Side-chain replacements in a minibinder against an Actinomycetes HIT family protein

The target is a HIT family protein from Actinomycetes.

Target sequence: MSTIFSKIIAGEIPGQFVWADDVCVVMATIEPVRPGHVMVVPRAEVAKFNEVDAGDFGHMMRVAQIVASAQEKAFGVPRAVVAILGFEVPHTHVHVIPAESEEAARFSDAVAAPAEEIAAAMDKLRAALIETGYADQVAAAR

Starting binder sequence: SDLFDEVYRLLARDLPPEDAAQLVLRIYVMHARAVKRGAGEAGLNAVKEEVKALVREYVRAGRLSREVVEQVDRLLDEIFEAAKREARRRQ

Backbone model:
Amino acid sequence: MSTIFSKIIAGEIPGQFVWADDVCVVMATIEPVRPGHVMVVPRAEVAKFNEVDAGDFGHMMRVAQIVASAQEKAFGVPRAVVAILGFEVPHTHVHVIPAESEEAARFSDAVAAPAEEIAAAMDKLRAALIETGYADQVAAAR
Amino acid sequence: SDLFDEVYRLLARDLPPEDAAQLVLRIYVMHARAVKRGAGEAGLNAVKEEVKALVREYVRAGRLSREVVEQVDRLLDEIFEAAKREARRRQ
Repeated sequence: MSTIFSKIIAGEIPGQFVWADDVCVVMATIEPVRPGHVMVVPRAEVAKFNEVDAGDFGHMMRVAQIVASAQEKAFGVPRAVVAILGFEVPHTHVHVIPAESEEAARFSDAVAAPAEEIAAAMDKLRAALIETGYADQVAAAR
Repeated sequence: SDLFDEVYRLLARDLPPEDAAQLVLRIYVMHARAVKRGAGEAGLNAVKEEVKALVREYVRAGRLSREVVEQVDRLLDEIFEAAKREARRRQ
């Protein structure tokens, strides 16, 4: 049985994506800690990040760097927070969260947001990714 | 397809696709959190009733028909029964 993330990646359940390539996607969370909070998710269904193919994981972390720079531009924040969890969904996902402070690592602050607010934040992030040279990967995300 | 796919498809009969996707993902997370906490049958039943109450808010708002919600309720019963069986097996 595939994970909920695999179903979203396959298009069986809709998701909001800002990046797609052969290794991974970047998609919105429905419970953002801050506006623009996204997850880098490998297409390979591997529960623990330390068991993901090393080349794929390295690529995912490069994508996380690119996303963080775009978040600074899109949301006017000084940094991104990066966290890897995995206890609730057994599919590796790297959280990348626009951050004014370390409080952006407080996942208990995550609150479900209306789909249109998430969509607006994703449009800002897409524009920043395009502006910083990644139009192809944004276009591949549809 | 699995039971969460079916929940999405039922919700999407009445809701815009993005709203149906958000609701099924909230349901999935509530279920996953209960399982992760090691909730027993009473705890799983309590979370199931919270999920059903969340879905019924959509009926009261006029966004879901009672027919769709009745079918979702049956799937939620199946989803949470599977979790209860797994919890019993671990004890």

All structures and effects on binding described here are predicted by computation, and none is measured.

(1) Arginine in place of Lys36, in the binder's second helix, leaves predicted affinity about the same. The lysine rests against target Phe87; arginine keeps that contact and adds a hydrogen bond to the Phe87 backbone. The extra bond brings no evident benefit, and the starting design remains the reference, the best design so far.

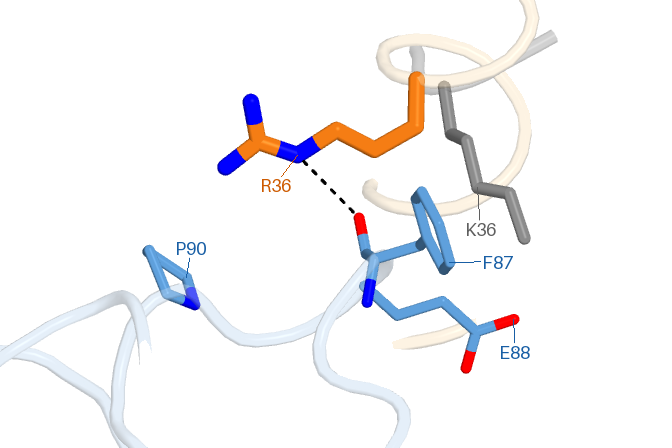
Arginine (orange) in place of binder Lys36 (gray), with target Phe87, Glu88 and Pro90 (blue). Here and below, any dashes link polar atoms that lie close in one sampled model; the description keeps to bonds found in a majority of the models.

(2) Valine in place of Tyr8, in the first helix, gives a large predicted loss. The tyrosine lies against target Ile13 and Pro14, a nonpolar surface that valine may be too short to cover. The mutant cannot be placed reliably on the target, so its contacts are unknown.

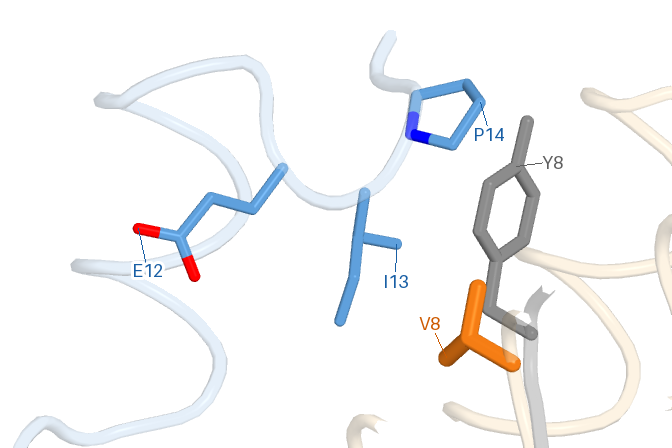
Valine in place of binder Tyr8, with target Glu12, Ile13 and Pro14.

(3) Isoleucine in place of Tyr8 ranks far lower than the reference, again without a dependable model of the complex. Hydrophobic character alone seems insufficient: Ile13 and Pro14 of the target may require the reach and flat face of a ring. Both replacements are also β-branched, which tends to suit helices less well. Tyr8 stays.

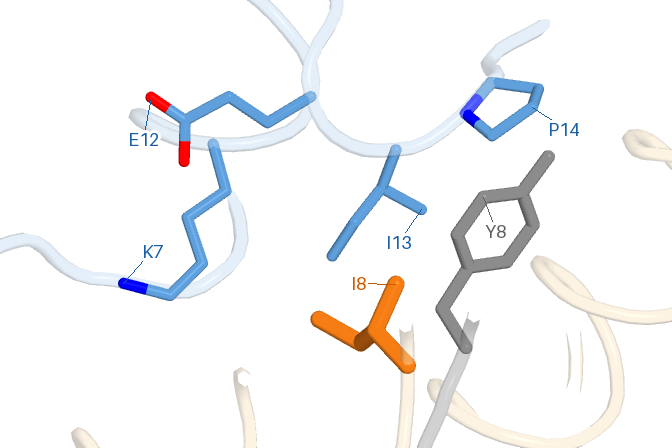
Isoleucine in place of binder Tyr8, with target Lys7, Glu12, Ile13 and Pro14.

(4) With valine in place of Asp5, in the first helix, predicted affinity increases greatly. The aspartate touches target Lys7 but holds its negative charge near target Glu12. Valine fits against Lys7, Glu12 and Ile13, probably relieving repulsion while extending nonpolar contact. This mutant becomes the reference.

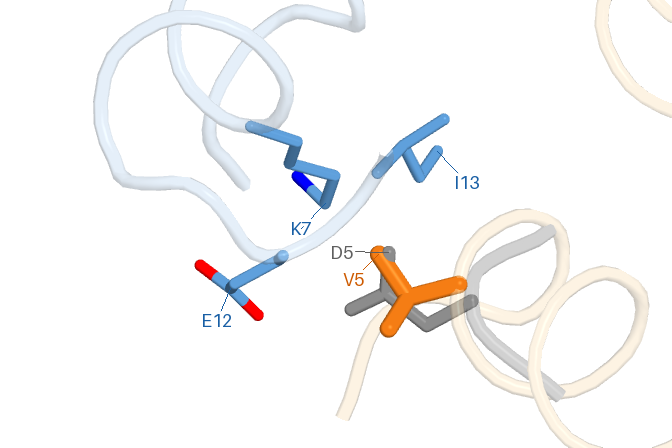
Valine in place of binder Asp5, with target Lys7, Glu12 and Ile13.

(5) Methionine in place of Glu18, in the second helix, yields a predicted gain. The glutamate has no consistent partner in the reference, whereas methionine lies along the target loop at Pro14, Gly15 and Gln16, which plausibly suits a flexible, uncharged chain. Elsewhere, binder Val24 meets target Ile13, and binder Arg33 loses its salt bridge to target Glu31. Met18 is carried forward.

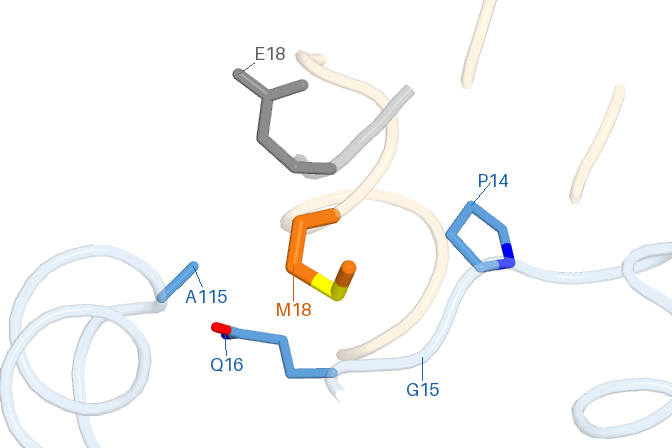
Methionine in place of binder Glu18, with target Pro14, Gly15, Gln16 and Ala115.

(6) Asparagine in place of Asp2, in the binder's N-terminal loop, ranks level with the reference. The neutral amide still touches target Lys7 but gives up the salt bridge to it, while binder Arg33 regains its bridge to target Glu31. Either these changes offset each other or neither matters much. Asp2 is retained.

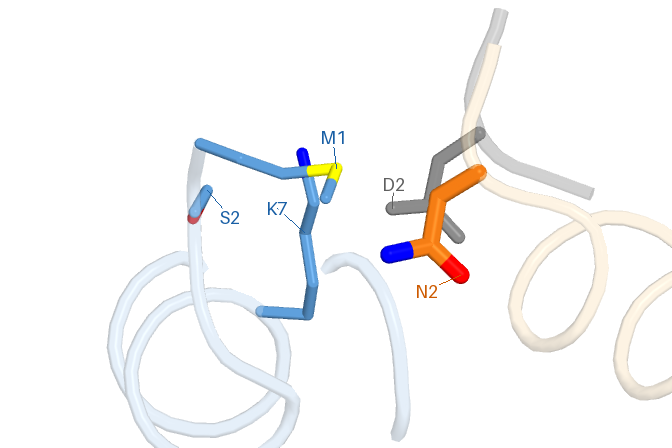
Asparagine in place of binder Asp2, with target Met1, Ser2 and Lys7.

(7) Valine in place of Ala34, in the second helix, is neither favored nor disfavored by the calculation. Neither side chain makes lasting contact with the target, so the added bulk presumably has nothing to engage. The reference is unchanged.

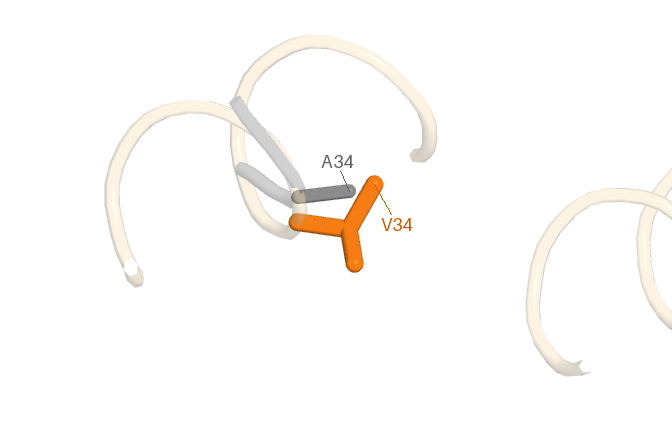
Valine in place of binder Ala34, with no target residue near enough to draw.

(8) With arginine in place of Gln22, in the second helix, predicted affinity decreases. The glutamine sits against target Ile30 and Ala115 and donates a hydrogen bond to the backbone of target Ala113. Arginine preserves the bond and the Ile30 contact but loses Ala115. That lost packing, or a charge beside nonpolar residues, may account for the result. Gln22 remains in the reference.

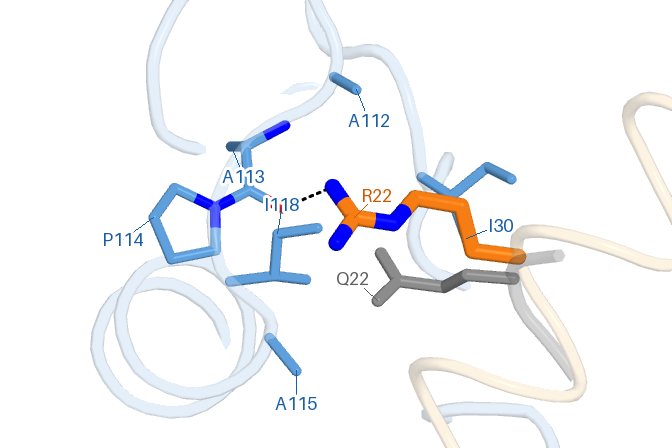
Arginine in place of binder Gln22, with target Ile30, Ala113, Ala115 and Ile118.

(9) Arginine in place of Lys36, now in a binder carrying Val5 and Met18, produces no appreciable predicted change. Lysine only grazes target Phe87 in this reference. Arginine meets it more fully, and binder Tyr28 picks up target Val89, but these added contacts do not translate into a higher rank. Lys36 is kept.

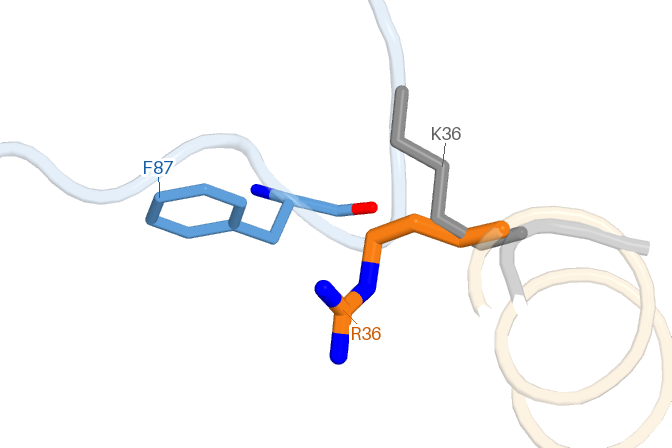
Arginine in place of binder Lys36, with target Phe87.

(10) Lysine in place of Arg26, in the second helix, ranks about the same. Both side chains are positive and make only glancing contact with target Ile30 and Glu31, suggesting that the guanidinium group has no special role here. The replacement is not adopted.

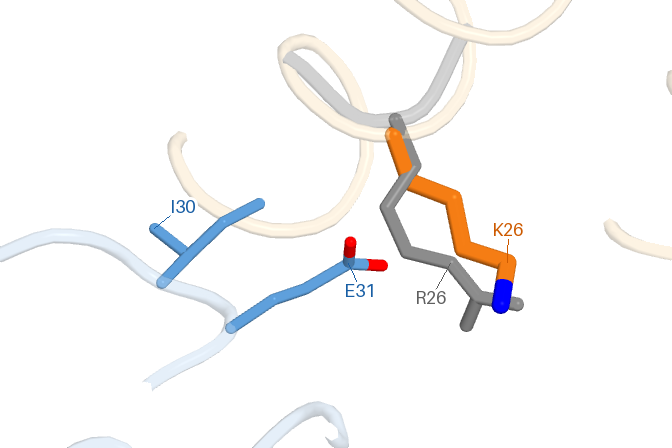
Lysine in place of binder Arg26, with target Ile30 and Glu31.

(11) Tyrosine in place of Gln22, together with leucine in place of Val24 in the same helix, leaves predicted affinity essentially unchanged. Tyrosine reproduces the glutamine's contacts with target Ile30 and Ala115 and its hydrogen bond to the Ala113 backbone, and leucine touches target Ile13 as valine does. Binder Arg26, Arg33 and Lys36 gain interactions with target Ile30, Glu31 and Glu88, respectively, while binder Val5 loses target Glu12. The replacements may each be neutral or may cancel; neither is kept.

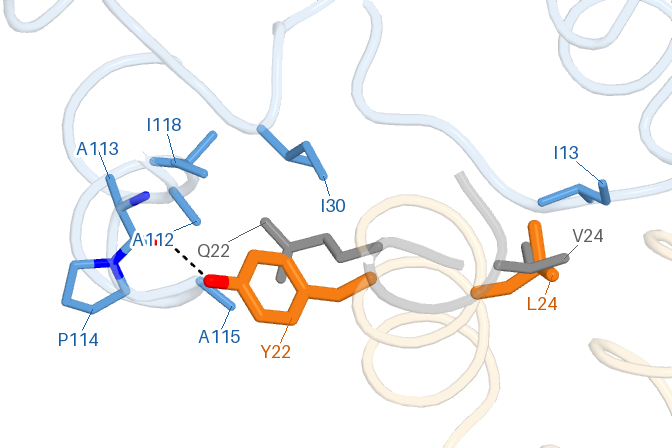
Tyrosine in place of binder Gln22 and leucine in place of Val24, with target Ile13, Ile30, Ala113 and Ala115.

(12) Methionine in place of Gln22 and phenylalanine in place of Val29, both in the second helix, are together favored by the calculation. Methionine gives up the hydrogen bond to target Ala113, keeps Ile30 and Ala115, and reaches Ile118. Where valine only brushes target Glu88, phenylalanine lies against Glu88 and Val89. The salt bridge from binder Arg33 to target Glu31 also returns. Broader nonpolar contact is a likely cause of the gain, although the credit cannot be divided between the replacements. Both enter the reference.

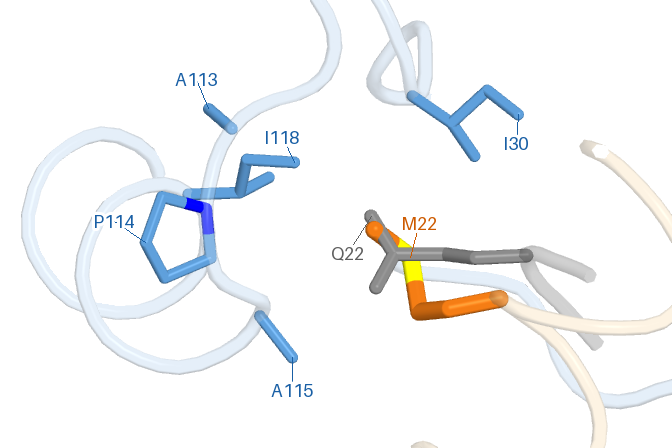
Methionine in place of binder Gln22, with target Ile30, Ala113, Ala115 and Ile118.

(13) Aspartate in place of Val5, restoring the starting residue, gives a predicted loss. Of the valine's target partners Lys7, Glu12 and Ile13, only Lys7 stays in contact, and the carboxylate again sits near the like charge of Glu12. Binder Val24 also parts from target Ile13. This supports the interpretation of mutant 4, and Val5 stays.

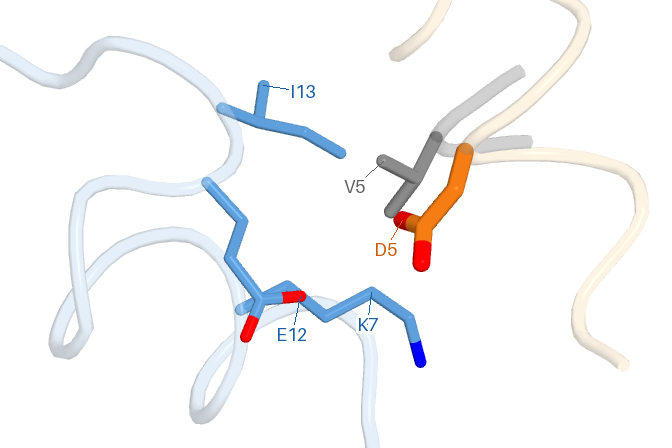
Aspartate in place of binder Val5, with target Lys7, Glu12 and Ile13.

(14) Glycine in place of Ala21, in the second helix, ranks alongside the reference. The alanine methyl group rests on target Pro14, whereas glycine only skims Ile13 and Pro14. Binder Leu25 gains target Ile13, while binder Met18 and Met22 lose target Gly15 and Ile118, respectively. The methyl group appears dispensable, but removing it offers no advantage, and Ala21 is retained.

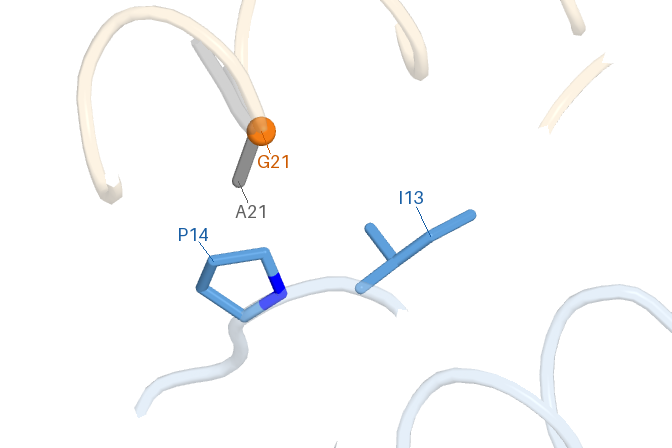
Glycine in place of binder Ala21, with target Ile13 and Pro14.

(15) Tyrosine in place of Ala32, in the second helix, is disfavored by the calculation. Alanine scarcely reaches target Glu88; tyrosine contacts Glu88 and Pro90 and forms a hydrogen bond to the Glu88 backbone. However, binder Phe29 loses target Glu88, and binder Lys36 loses target Phe87. The large ring may make its contacts at the expense of its neighbors' fit. Ala32 is kept.

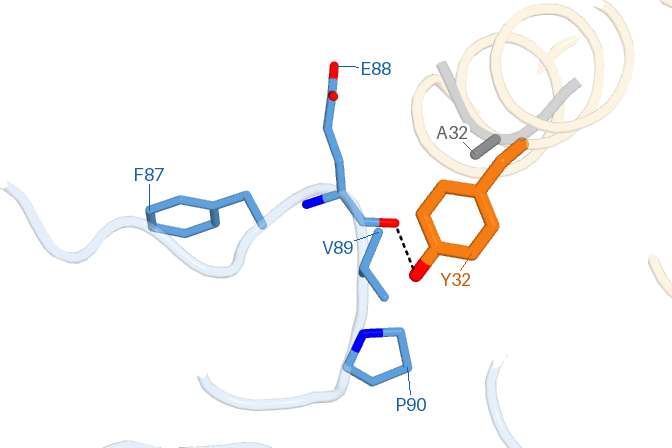
Tyrosine in place of binder Ala32, with target Phe87, Glu88, Val89 and Pro90.

(16) Glutamate in place of Asp2 has little effect on predicted affinity. The longer acid maintains the salt bridge with target Lys7 but approaches the negative charge of target Glu12. Binder Ser1 gains a hydrogen bond to the backbone of target Ser2, which may offset any repulsion. The reference stands.

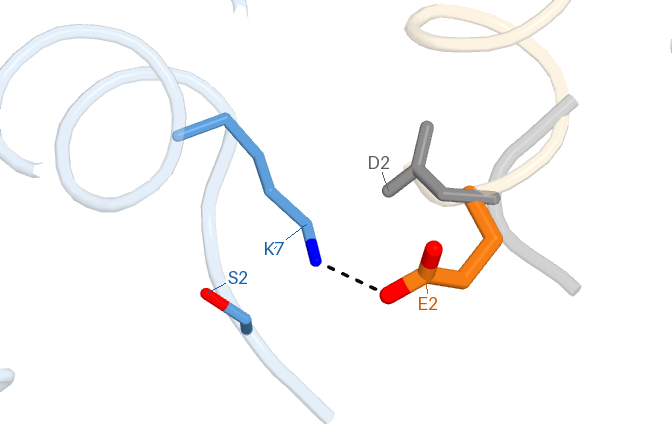
Glutamate in place of binder Asp2, with target Ser2 and Lys7.

(17) With glycine in place of Phe4 in the first helix and glutamate in place of Arg33 in the second, predicted affinity decreases sharply. The arginine forms salt bridges with target Glu31 and Glu88; glutamate loses them and sets a like charge beside Glu88. The phenylalanine lightly touches target Ile4 and Ile13, while glycine has no stable contact and could loosen the binder's fold. Charge reversal is a plausible cause, but this mutant does not isolate it. Neither replacement is adopted.

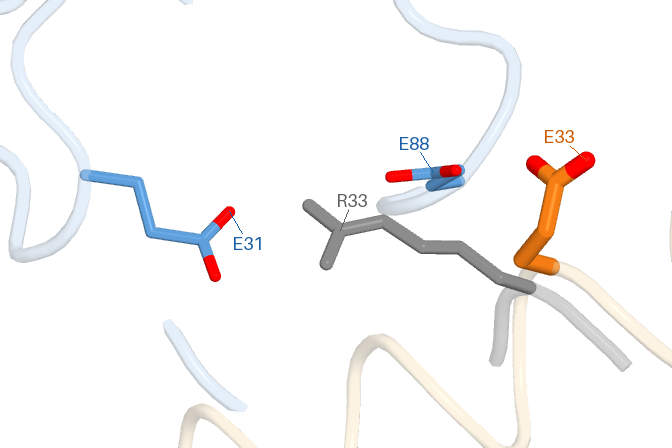
Glutamate in place of binder Arg33, with target Glu31 and Glu88.

(18) Methionine in place of Lys36 brings neither a predicted gain nor a loss. In this reference, lysine lies against target Phe87 and Glu88 and forms a salt bridge with the latter. Methionine keeps the packing without the bridge, suggesting that the charge contributes little. Lys36 remains.

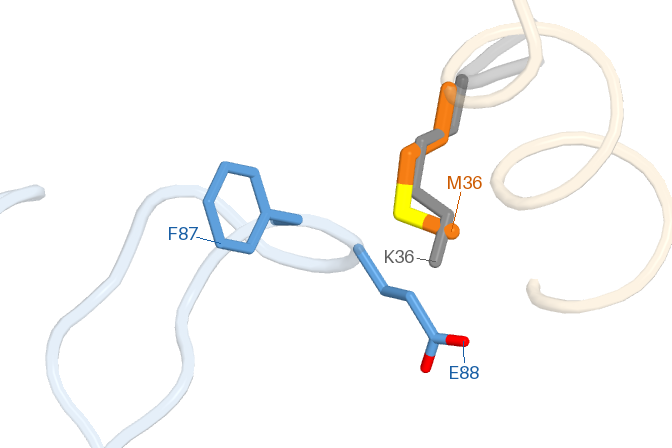
Methionine in place of binder Lys36, with target Phe87 and Glu88.

The best design overall is mutant 12, which differs from the start by Val5, Met18, Met22 and Phe29. It ranks far higher than the starting design, and its interface is predicted with confidence.

Final binder sequence: SDLFVEVYRLLARDLPPMDAAMLVLRIYFMHARAVKRGAGEAGLNAVKEEVKALVREYVRAGRLSREVVEQVDRLLDEIFEAAKREARRRQ

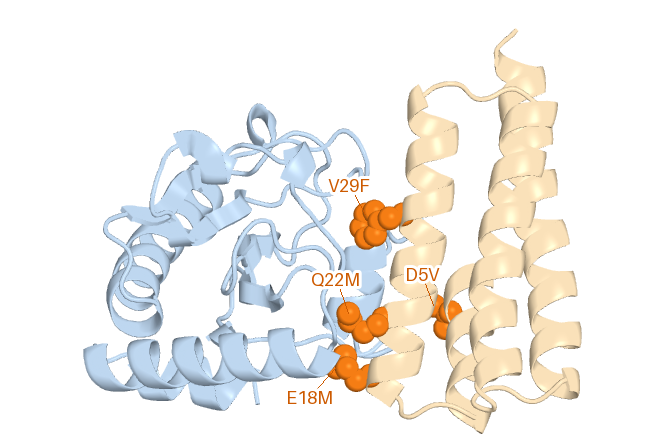
The final complex, with the target in pale blue, the binder in pale orange and the side chains that differ from the start as orange spheres.

The predictions favor a binder that covers the target loop from Glu12 to Gln16 with uncharged, largely nonpolar side chains. The clearest preferences are for tyrosine over valine or isoleucine at binder position 8, valine over aspartate at 5, and methionine over glutamate at 18. Nearby, binder Leu25 contacts target Ile4, Ile8 and Ile30, and binder Tyr28 contacts target Ile4, although no mutant tests either position.

Further along the second helix, the calculations favor methionine at 22 and phenylalanine at 29 as a pair, the former facing target Ile30, Ala115 and Ile118 and the latter target Glu88 and Val89. They also favor keeping position 32 small. Arginine at 33 complements target Glu31 and Glu88, though its importance is inferred from a double replacement. Binder positions 2, 21, 26, 34 and 36 tolerate the alternatives tried.

The predictions argue against aspartate at 5, short branched side chains at 8, arginine at 22, tyrosine at 32, and glycine at 4 combined with glutamate at 33. Overall, they favor well-fitted nonpolar contact without like charges facing the target's glutamates, and an added backbone hydrogen bond is not enough to raise predicted affinity in any of these mutants.